Designing a minibinder against the glycine cleavage system H protein

The binder covered a patch of the glycine cleavage system H protein made of several strands, a lysine-bearing loop and neighbouring helices, where acidic side chains mingle with hydrophobic ones. It was a 64-residue minibinder that met this surface with a short strand, adjoining loops and two helices. All structures and binding effects described here were computed, and none was measured.

Target sequence: MEVKDLLFTKTHEWIKVEGNIGIVGITDYAQQQLGEVVFIELPQVDKEVEQFSQVGTIESTKAASDLYTPVSGKILEVNKNLEDQPNLVNESCFQEGWIFKIGLKDSKELDNLLDYSQYQELIKEEEH

Starting binder: EPPRFFFYRLEDLDEEGLEEFIERIAEHFRRRNRGRGFSRRERAVLEEMFERYGLEHLRRRILR

Here is the predicted structure of the unmutated complex.
């Protein structure tokens, strides 16, 4: 998975679009801000969700954050490995630490997301 | 209109909020273990949180 080909949210989720399916996780910046993740409330499979709505929660030893979906659609699959090994999002956020797969309702919603360059500018501004 | 990003650091919570958060983490661990107690790693996580936030008095209540 090449990070430069992903799309991003302002809330630090990434999505990889393959046909009509999006694979979603949190960015390296997000997992660094959270610290060691100890629990993830995974999204509900088969639930219909709207773009940017909350679909889960992430809790760590230092922080907590809501998890938002980059696109509207139906939750197809969740990464059950995160039930026993939630720290995979720290160790491998773009690969083994993927969180859920979603069936895209409307591909035009991808126009509301950030590309790699825009996301890099976003996190630069947050550091200041 | 996207929702407001909800993120908070535990260091910003008062003592009651910290206790509630740590109790929730322990409850997550208990459910995962189906009542068999905490794994070595889970216990280490809880001990780190007690020390980090000055909440060692929770040890007896949570790790019993």
């Amino acid at each position: 998975m090449e990070v430069k080909d992903l799309l991003f949210t302002k809330t630090h989720e990434w999505i990889k679009v393959e046909g009509n399916i999006g694979i979603v996780g949190i960015t390296d910046y997000a997992q660094q801000q959270l610290g060691e993740v100890v629990f993830i409330e995974l999204p509900q499979v088969d639930k219909e969700v709207e773009q940017f709505s909350q679909v889960g929660t992430i809790e760590s030893t230092k922080a907590a954050s809501d998890l938002y979906t980059p696109v509207s659609g139906k939750i197809l699959e969740v990464n059950k490995n995160l039930e026993d090994q939630p720290n995979l999002v720290n160790e491998s956020c773009f690969q083994e630490g993927w969180i859920f797969k979603i069936g895209l309702k409307d591909s035009k919603e991808l126009d509301n997301l950030l590309d790699y360059s825009q996301y890099q500018e976003l996190i630069k501004e947050e550091e200041h | 209109e996207p929702p407001r990003f909800f993120f908070y650091r535990l260091e910003d919570l008062d003592e009651e909020g910290l206790e509630e958060f740590i109790e929730r983490i322990a409850e997550h661990f208990r459910r995962r273990n189906r009542g068999r107690g905490f794994s070595r790693r889970e216990r280490a996580v809880l001990e780190e949180m007690f020390e980090r936030y000055g909440l060692e008095h929770l040890r007896r209540r949570i790790l019993r």

Each variant was made by mutating the best design so far and was compared with it.

Variant 1. Glutamate 42 to glutamine left predicted binding about the same, and the starting design stayed. Neither side chain at this position in the binder's second helix made steady contact with the target. Binder Arg52 lost its hydrogen bonds to target Thr61 at no evident cost, suggesting they were dispensable.

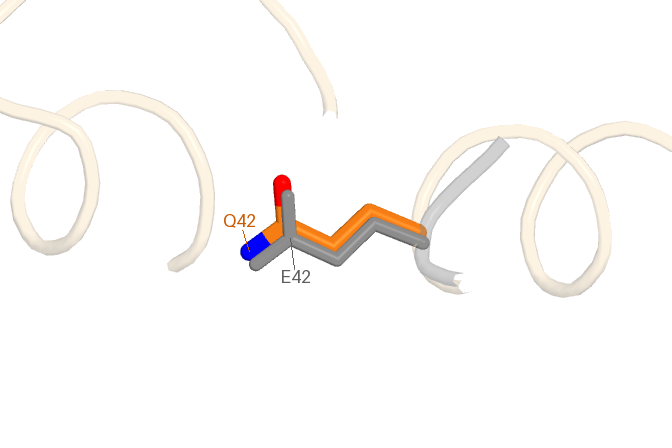
Glutamate 42 to glutamine, with the old side chain gray, the new one orange and no target residue (blue in these close-ups) near enough to draw. Dashes in these pictures mark polar contacts in a single prediction; some don't hold up in repeat predictions, and the text doesn't count them.

Variant 2. Arginine 32 to glutamate, arginine 52 to lysine and tyrosine 53 to leucine together ranked far worse. In the binder's first helix, Arg32 had hydrogen-bonded to the backbone of target Glu83 and rested against Asp84. In the second, Arg52 and Tyr53 had bonded to the target's Thr61 backbone. The model could not place this variant reliably, so acid facing acid and the loss of the tyrosine hydroxyl were only possible explanations.

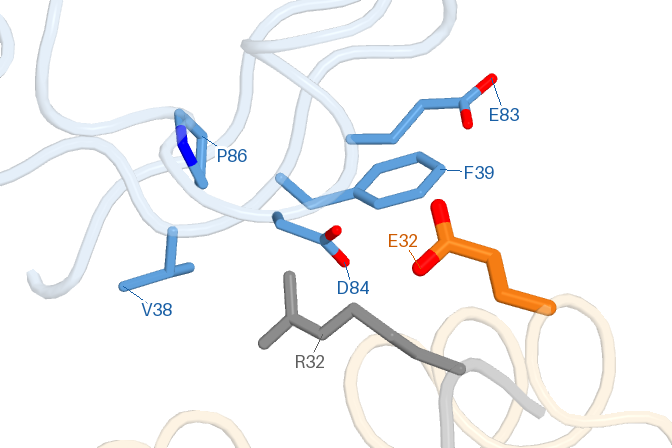
Arginine 32 to glutamate, with target Val38, Phe39, Glu83, Asp84 and Pro86.

Variant 3. Proline 3 to serine with isoleucine 25 to alanine was predicted to impair binding severely. Pro3, in the binder's opening loop, had lain against target Phe52 and Tyr68, while Ile25 in the first helix had touched target Val38 and Glu59. No trustworthy bound arrangement emerged. Both mutations removed nonpolar surface, and either could have been responsible.

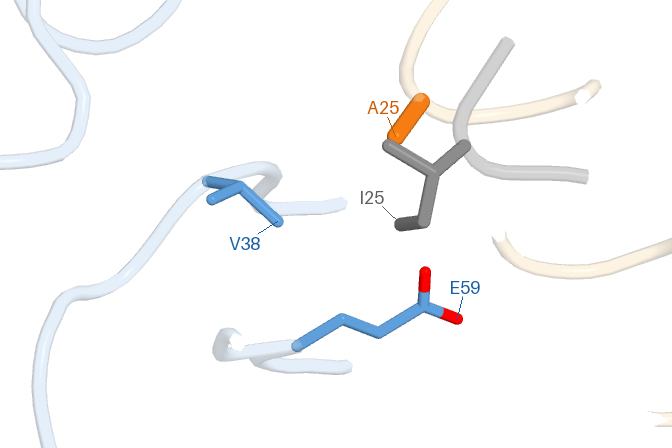
Isoleucine 25 to alanine, with target Val38 and Glu59.

Variant 4. Histidine 28 to lysine ranked about level and was not adopted. In the first helix, the lysine kept the histidine's contact with target Phe39 and replaced its hydrogen bond to Glu59 with a salt bridge. Binder Phe29 and Arg32 also reached Phe39. However, binder Arg24 and Arg41 lost their salt bridges and Ile25 left target Val38, so gains and losses may have cancelled.

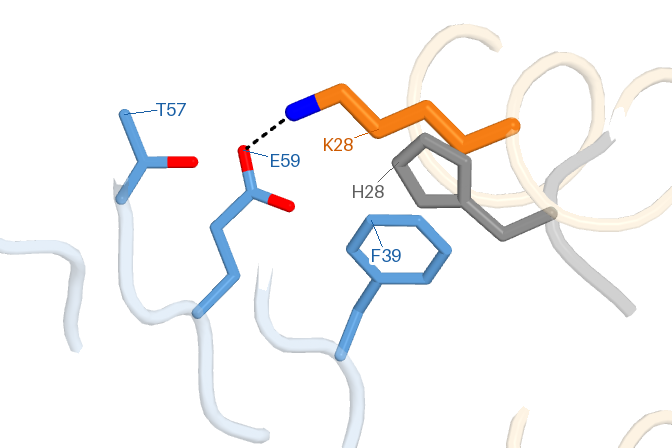
Histidine 28 to lysine, with target Phe39, Thr57 and Glu59.

Variant 5. With phenylalanine 5 to leucine, leucine 10 to tryptophan and arginine 24 to asparagine, predicted binding was much weaker. Trp10, just past the binder's strand, added hydrogen bonds to the backbone of target Ser60 and Ala63. But Asn24 could not maintain the salt bridge to target Glu59, and the binder's opening loop lost its contacts with Tyr68. The extra bonds did not rescue the combination.

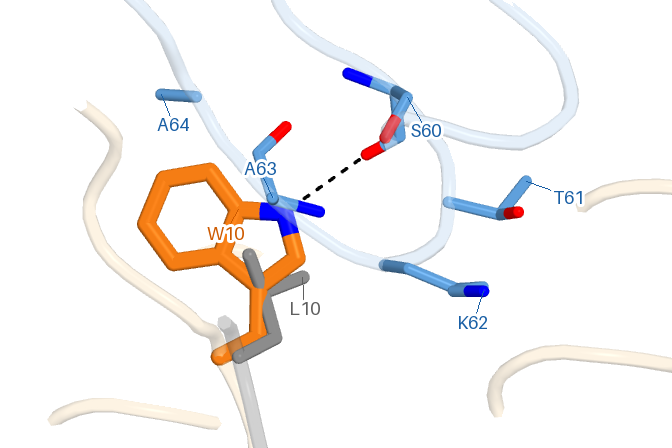
Leucine 10 to tryptophan, with target Ser60 through Ala64.

Variant 6. Leucine 10 to valine, arginine 32 to lysine and arginine 41 to lysine made the design far less likely to bind, by the model. Val10 preserved the contacts with target Lys62 and Ala63. Lys32 lost the hydrogen bond to target Glu83, and Lys41 lost the salt bridge to Glu36. Binder Phe6 also stopped pairing with the target's Asp66 backbone, so the harm may have spread beyond the mutated sites.

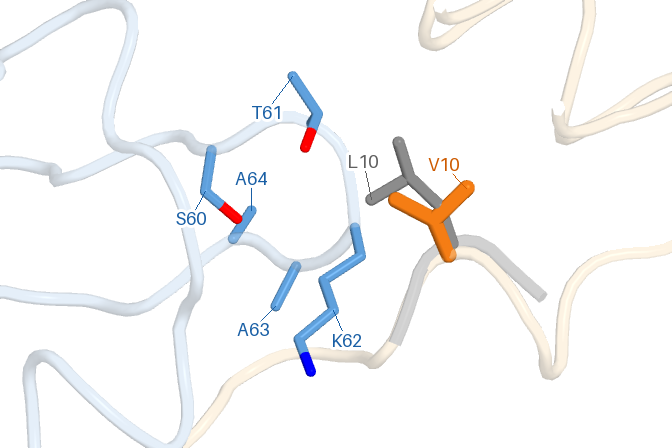
Leucine 10 to valine, with target Ser60 through Ala64.

Variant 7. Phenylalanine 6 to glycine with glutamate 20 to alanine was predicted to bind better and became the best design so far. Gly6, just before the binder's strand, gave up contacts with target Ser65 and Tyr68 but kept the backbone pairing with Asp66, which needs no side chain. Binder Arg4 gained a salt bridge to target Glu126. Position 20, in the first helix, made no steady contact either way, though removing its charge might have helped near an acidic target. Neither mutation was tested alone.

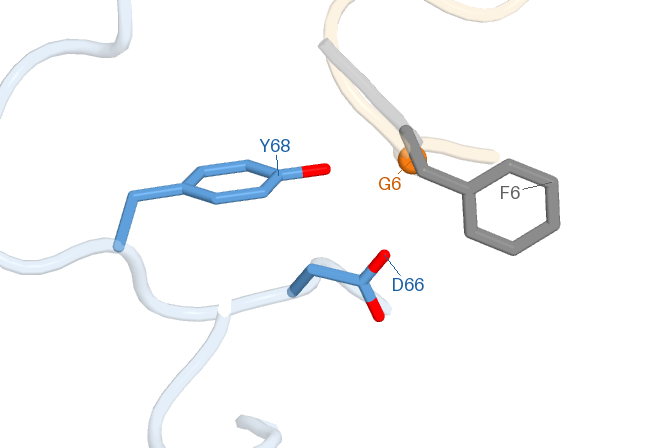
Phenylalanine 6 to glycine, with target Asp66 and Tyr68.

Variant 8. Tyrosine 53 to isoleucine, on its own, ranked far worse. The tyrosine had reached from the binder's second helix to hydrogen-bond with the backbone of target Thr61. Isoleucine, shorter and without a hydroxyl, made no lasting contact. This suggested that the tyrosine's reach and polar tip anchored the helix to the target loop.

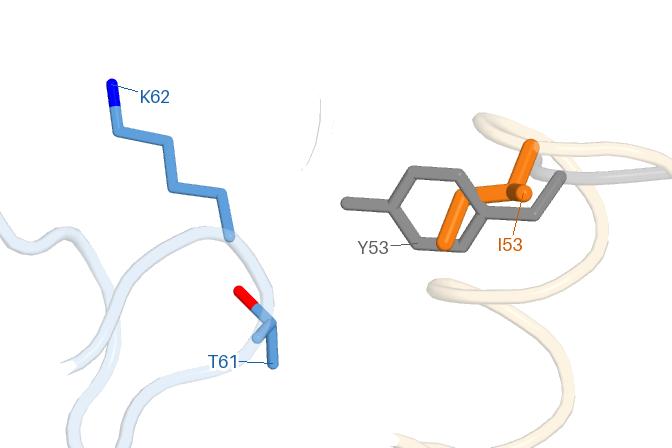
Tyrosine 53 to isoleucine, with target Thr61 and Lys62.

Variant 9. Phenylalanine 5 to methionine, tyrosine 8 to isoleucine and arginine 32 to glutamate were together predicted to impair binding. Met5 lost touch with target Tyr68. In the binder's strand, Ile8 kept the backbone pairing with target Ala64 but no longer packed against it. Glu32 touched target Phe39 while bringing negative charge close to Glu83. Lost packing and repulsion were both plausible causes.

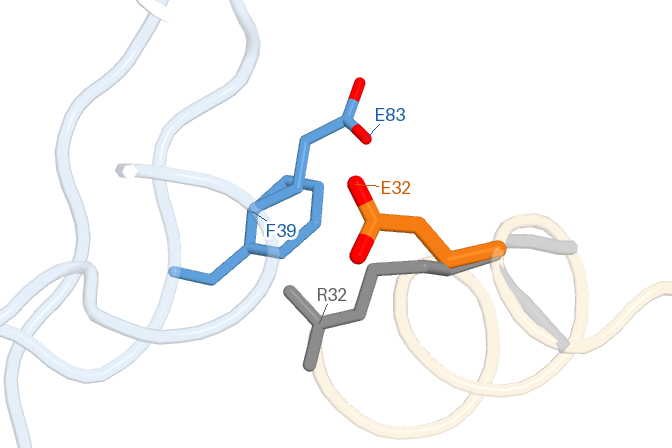
Arginine 32 to glutamate, with target Phe39 and Glu83 and the old binder laid onto the new pose.

Variant 10. Phenylalanine 5 to proline, histidine 28 to lysine and valine 45 to alanine gave stronger predicted binding, and all were carried forward. Pro5 traded packing on target Tyr68 for a backbone hydrogen bond. Lys28 formed salt bridges with target Glu41 and Glu59, and Ala45 in the second helix still touched Val38. Binder Phe29 and Arg32 closed onto target Phe39. Since Lys28 alone had been neutral in an earlier background, the credit belonged to the combination.

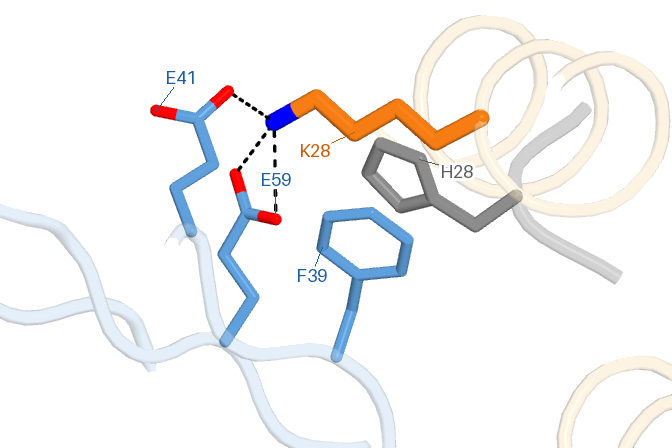
Histidine 28 to lysine, with target Phe39, Glu41 and Glu59.

Variant 11. Lysine 28 to valine with phenylalanine 29 to leucine was predicted to bind much worse. Val28 still met target Phe39 but had no charge to offer Glu41 or Glu59. Leu29 only grazed target Val38, where the phenylalanine had covered both Val38 and Phe39. Binder Arg24 recovered its salt bridge to Glu59, which apparently could not offset these losses in the first helix.

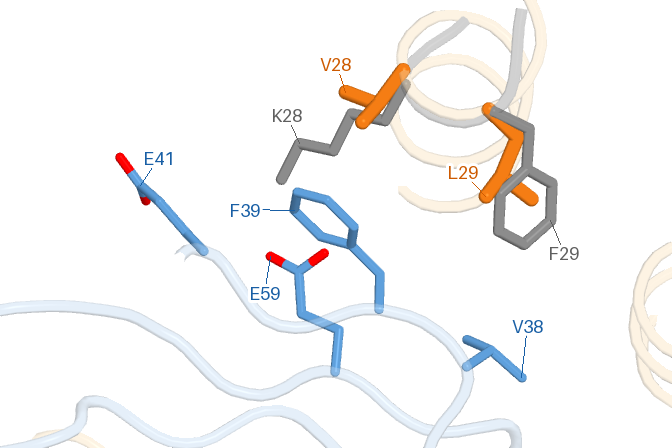
Lysine 28 to valine and phenylalanine 29 to leucine, with target Val38, Phe39, Glu41 and Glu59.

Variant 12. Phenylalanine 7 to lysine, leucine 10 to phenylalanine and tyrosine 53 to histidine ranked far worse. Lys7 lost the ring's packing against target Gln33 and Ala63, although Phe10 spread across Thr61, Lys62 and Ala63. His53 hardly reached target Thr61 and made no hydrogen bond. Given variant 8, losing the tyrosine might have been enough.

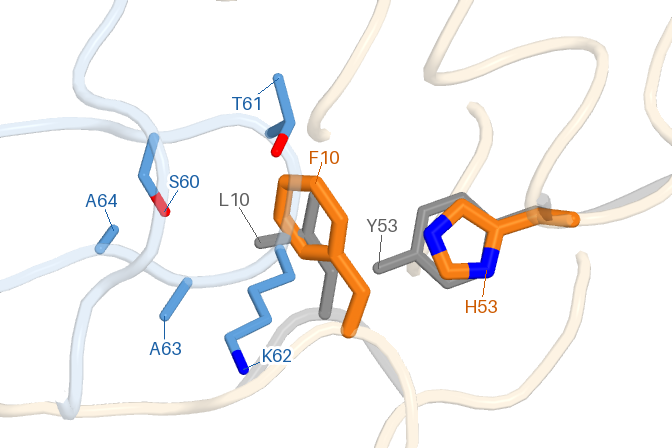
Leucine 10 to phenylalanine and tyrosine 53 to histidine, with target Ser60 through Ala64.

Variant 13. Isoleucine 25 to leucine was predicted to improve binding and became the best design so far. The isoleucine had been resting against target Glu59, whereas leucine packed on Val38 and Phe39, and binder Lys28 settled against Glu59. Moving the side chain's branch one carbon outward probably let it fit the hydrophobic patch better. Binder Arg32 lost its hydrogen bond to target Glu83 without erasing the gain.

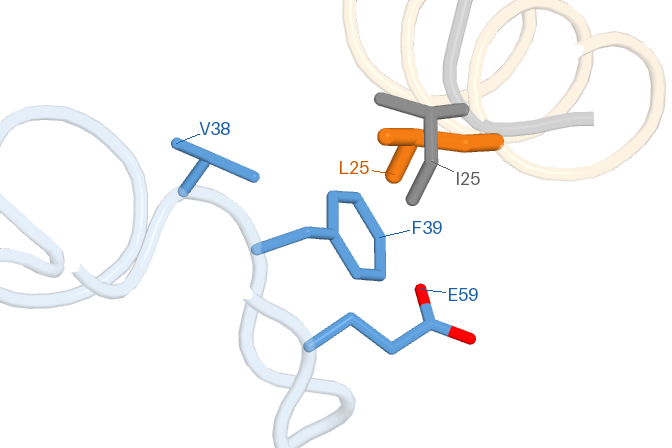
Isoleucine 25 to leucine, with target Val38, Phe39 and Glu59.

Variant 14. Tyrosine 8 to phenylalanine made no appreciable difference to predicted binding, and the tyrosine stayed. Both residues paired with the backbone of target Ala64 and packed against it, so this hydroxyl seemed unnecessary.

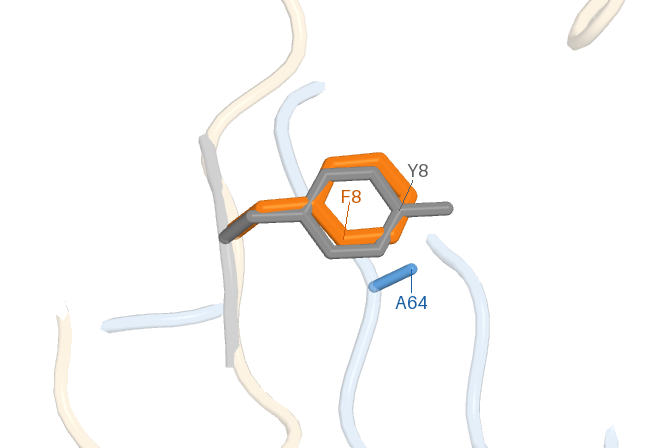
Tyrosine 8 to phenylalanine, with target Ala64.

Variant 15. Predicted binding was much weaker with phenylalanine 7 to isoleucine, leucine 10 to phenylalanine and tyrosine 53 to methionine. Ile7 retained target Gln33 and Leu34 but lost Ala63, while Phe10 added contact with Thr61. Met53 made no hydrogen bond to target Thr61, and binder Glu48 lost its own bond there. A loosened grip on that loop was again a likely contributor.

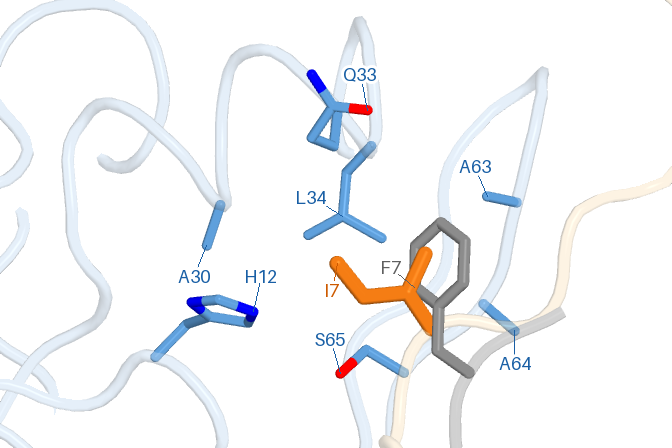
Phenylalanine 7 to isoleucine, with nearby target residues including Gln33, Leu34 and Ala63.

Variant 16. Phenylalanine 7 to tyrosine ranked about the same and was not kept. In the binder's strand, the ring stayed on target Ala63 and exchanged packing against Gln33 and Leu34 for a hydrogen bond to the Gln33 backbone, apparently an even trade.

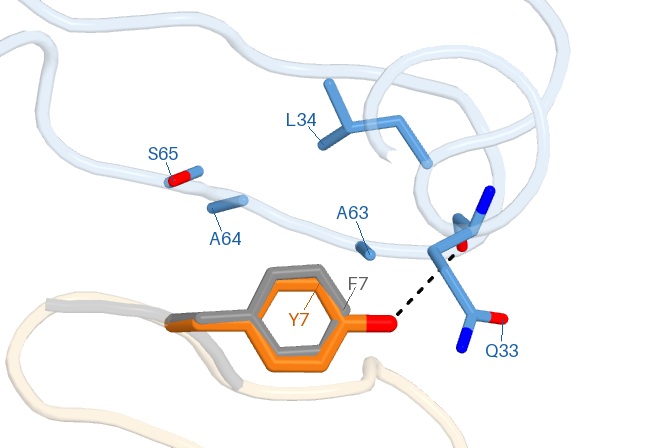
Phenylalanine 7 to tyrosine, with target Gln33, Leu34, Ala63, Ala64 and Ser65.

Variant 17. Tyrosine 8 to histidine with phenylalanine 29 to tryptophan was less likely to bind, by the model. His8 kept the backbone pairing with target Ala64 but lost the packing. Trp29 still covered target Val38 and Phe39, yet binder Leu25 left Val38, perhaps crowded by the larger ring. Either change could explain the decline.

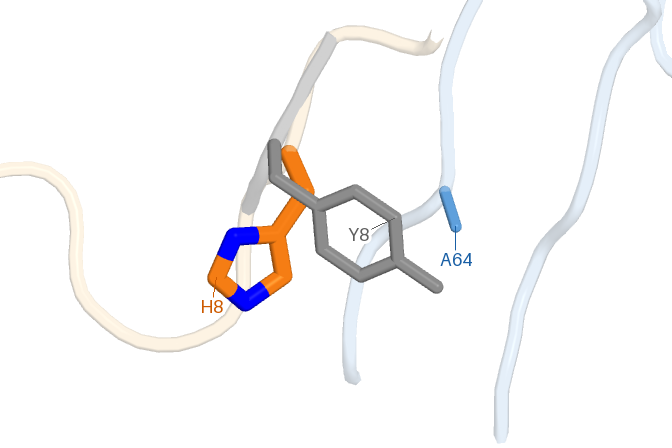
Tyrosine 8 to histidine, with target Ala64.

Variant 18. Leucine 25 to tyrosine, arginine 41 to leucine and alanine 45 to serine ranked far worse. Tyr25 touched target Val38 and Glu59 but lost Phe39, and binder Phe29 came off Val38. Ser45 kept its Val38 contact, while Leu41 gave up only faint contacts and a positive charge. The bulky tyrosine may have disturbed the hydrophobic cluster, though its effect was not isolated.

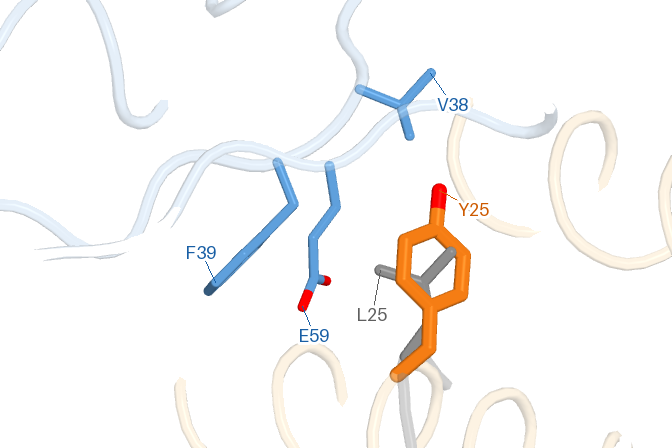
Leucine 25 to tyrosine, with target Val38, Phe39 and Glu59.

The best design overall was variant 13, which ranked far better than the start and had a confidently predicted interface. It carried Pro5, Gly6, Ala20, Leu25, Lys28 and Ala45.

Final binder: EPPRPGFYRLEDLDEEGLEAFIERLAEKFRRRNRGRGFSRRERAALEEMFERYGLEHLRRRILR

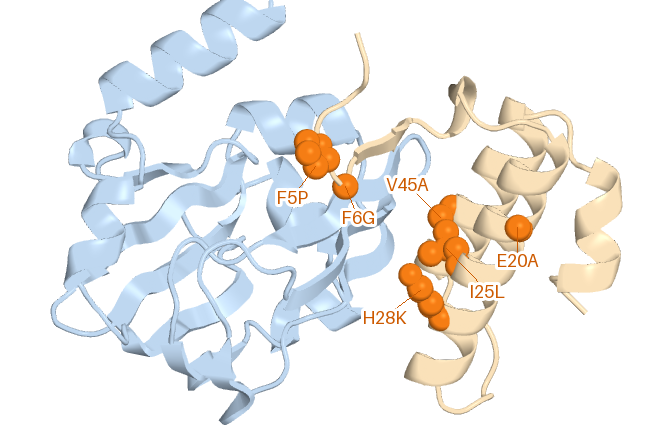
The final complex, with the target pale blue, the binder pale orange and side chains that differ from the start as orange spheres.

The predictions favored a binder whose positions 6, 8 and 10 paired backbone to backbone with target Asp66, Ala64 and Lys62. Glycine sufficed at 6, and phenylalanine or tyrosine served at 7 and 8. Target Val38 and Phe39 suited leucine at binder position 25 and phenylalanine at 29, with alanine enough at 45. Positive side chains at 28 and 32 complemented target Glu59 and Glu83, and tyrosine at 53 held the Thr61 backbone.

The clearest thing to avoid was replacing binder Tyr53. On evidence from combined mutations only, the predictions also disfavored an acid at 32, valine at 28, alanine or tyrosine at 25, leucine or tryptophan at 29, and the other residues tried at 7, 8 and 10.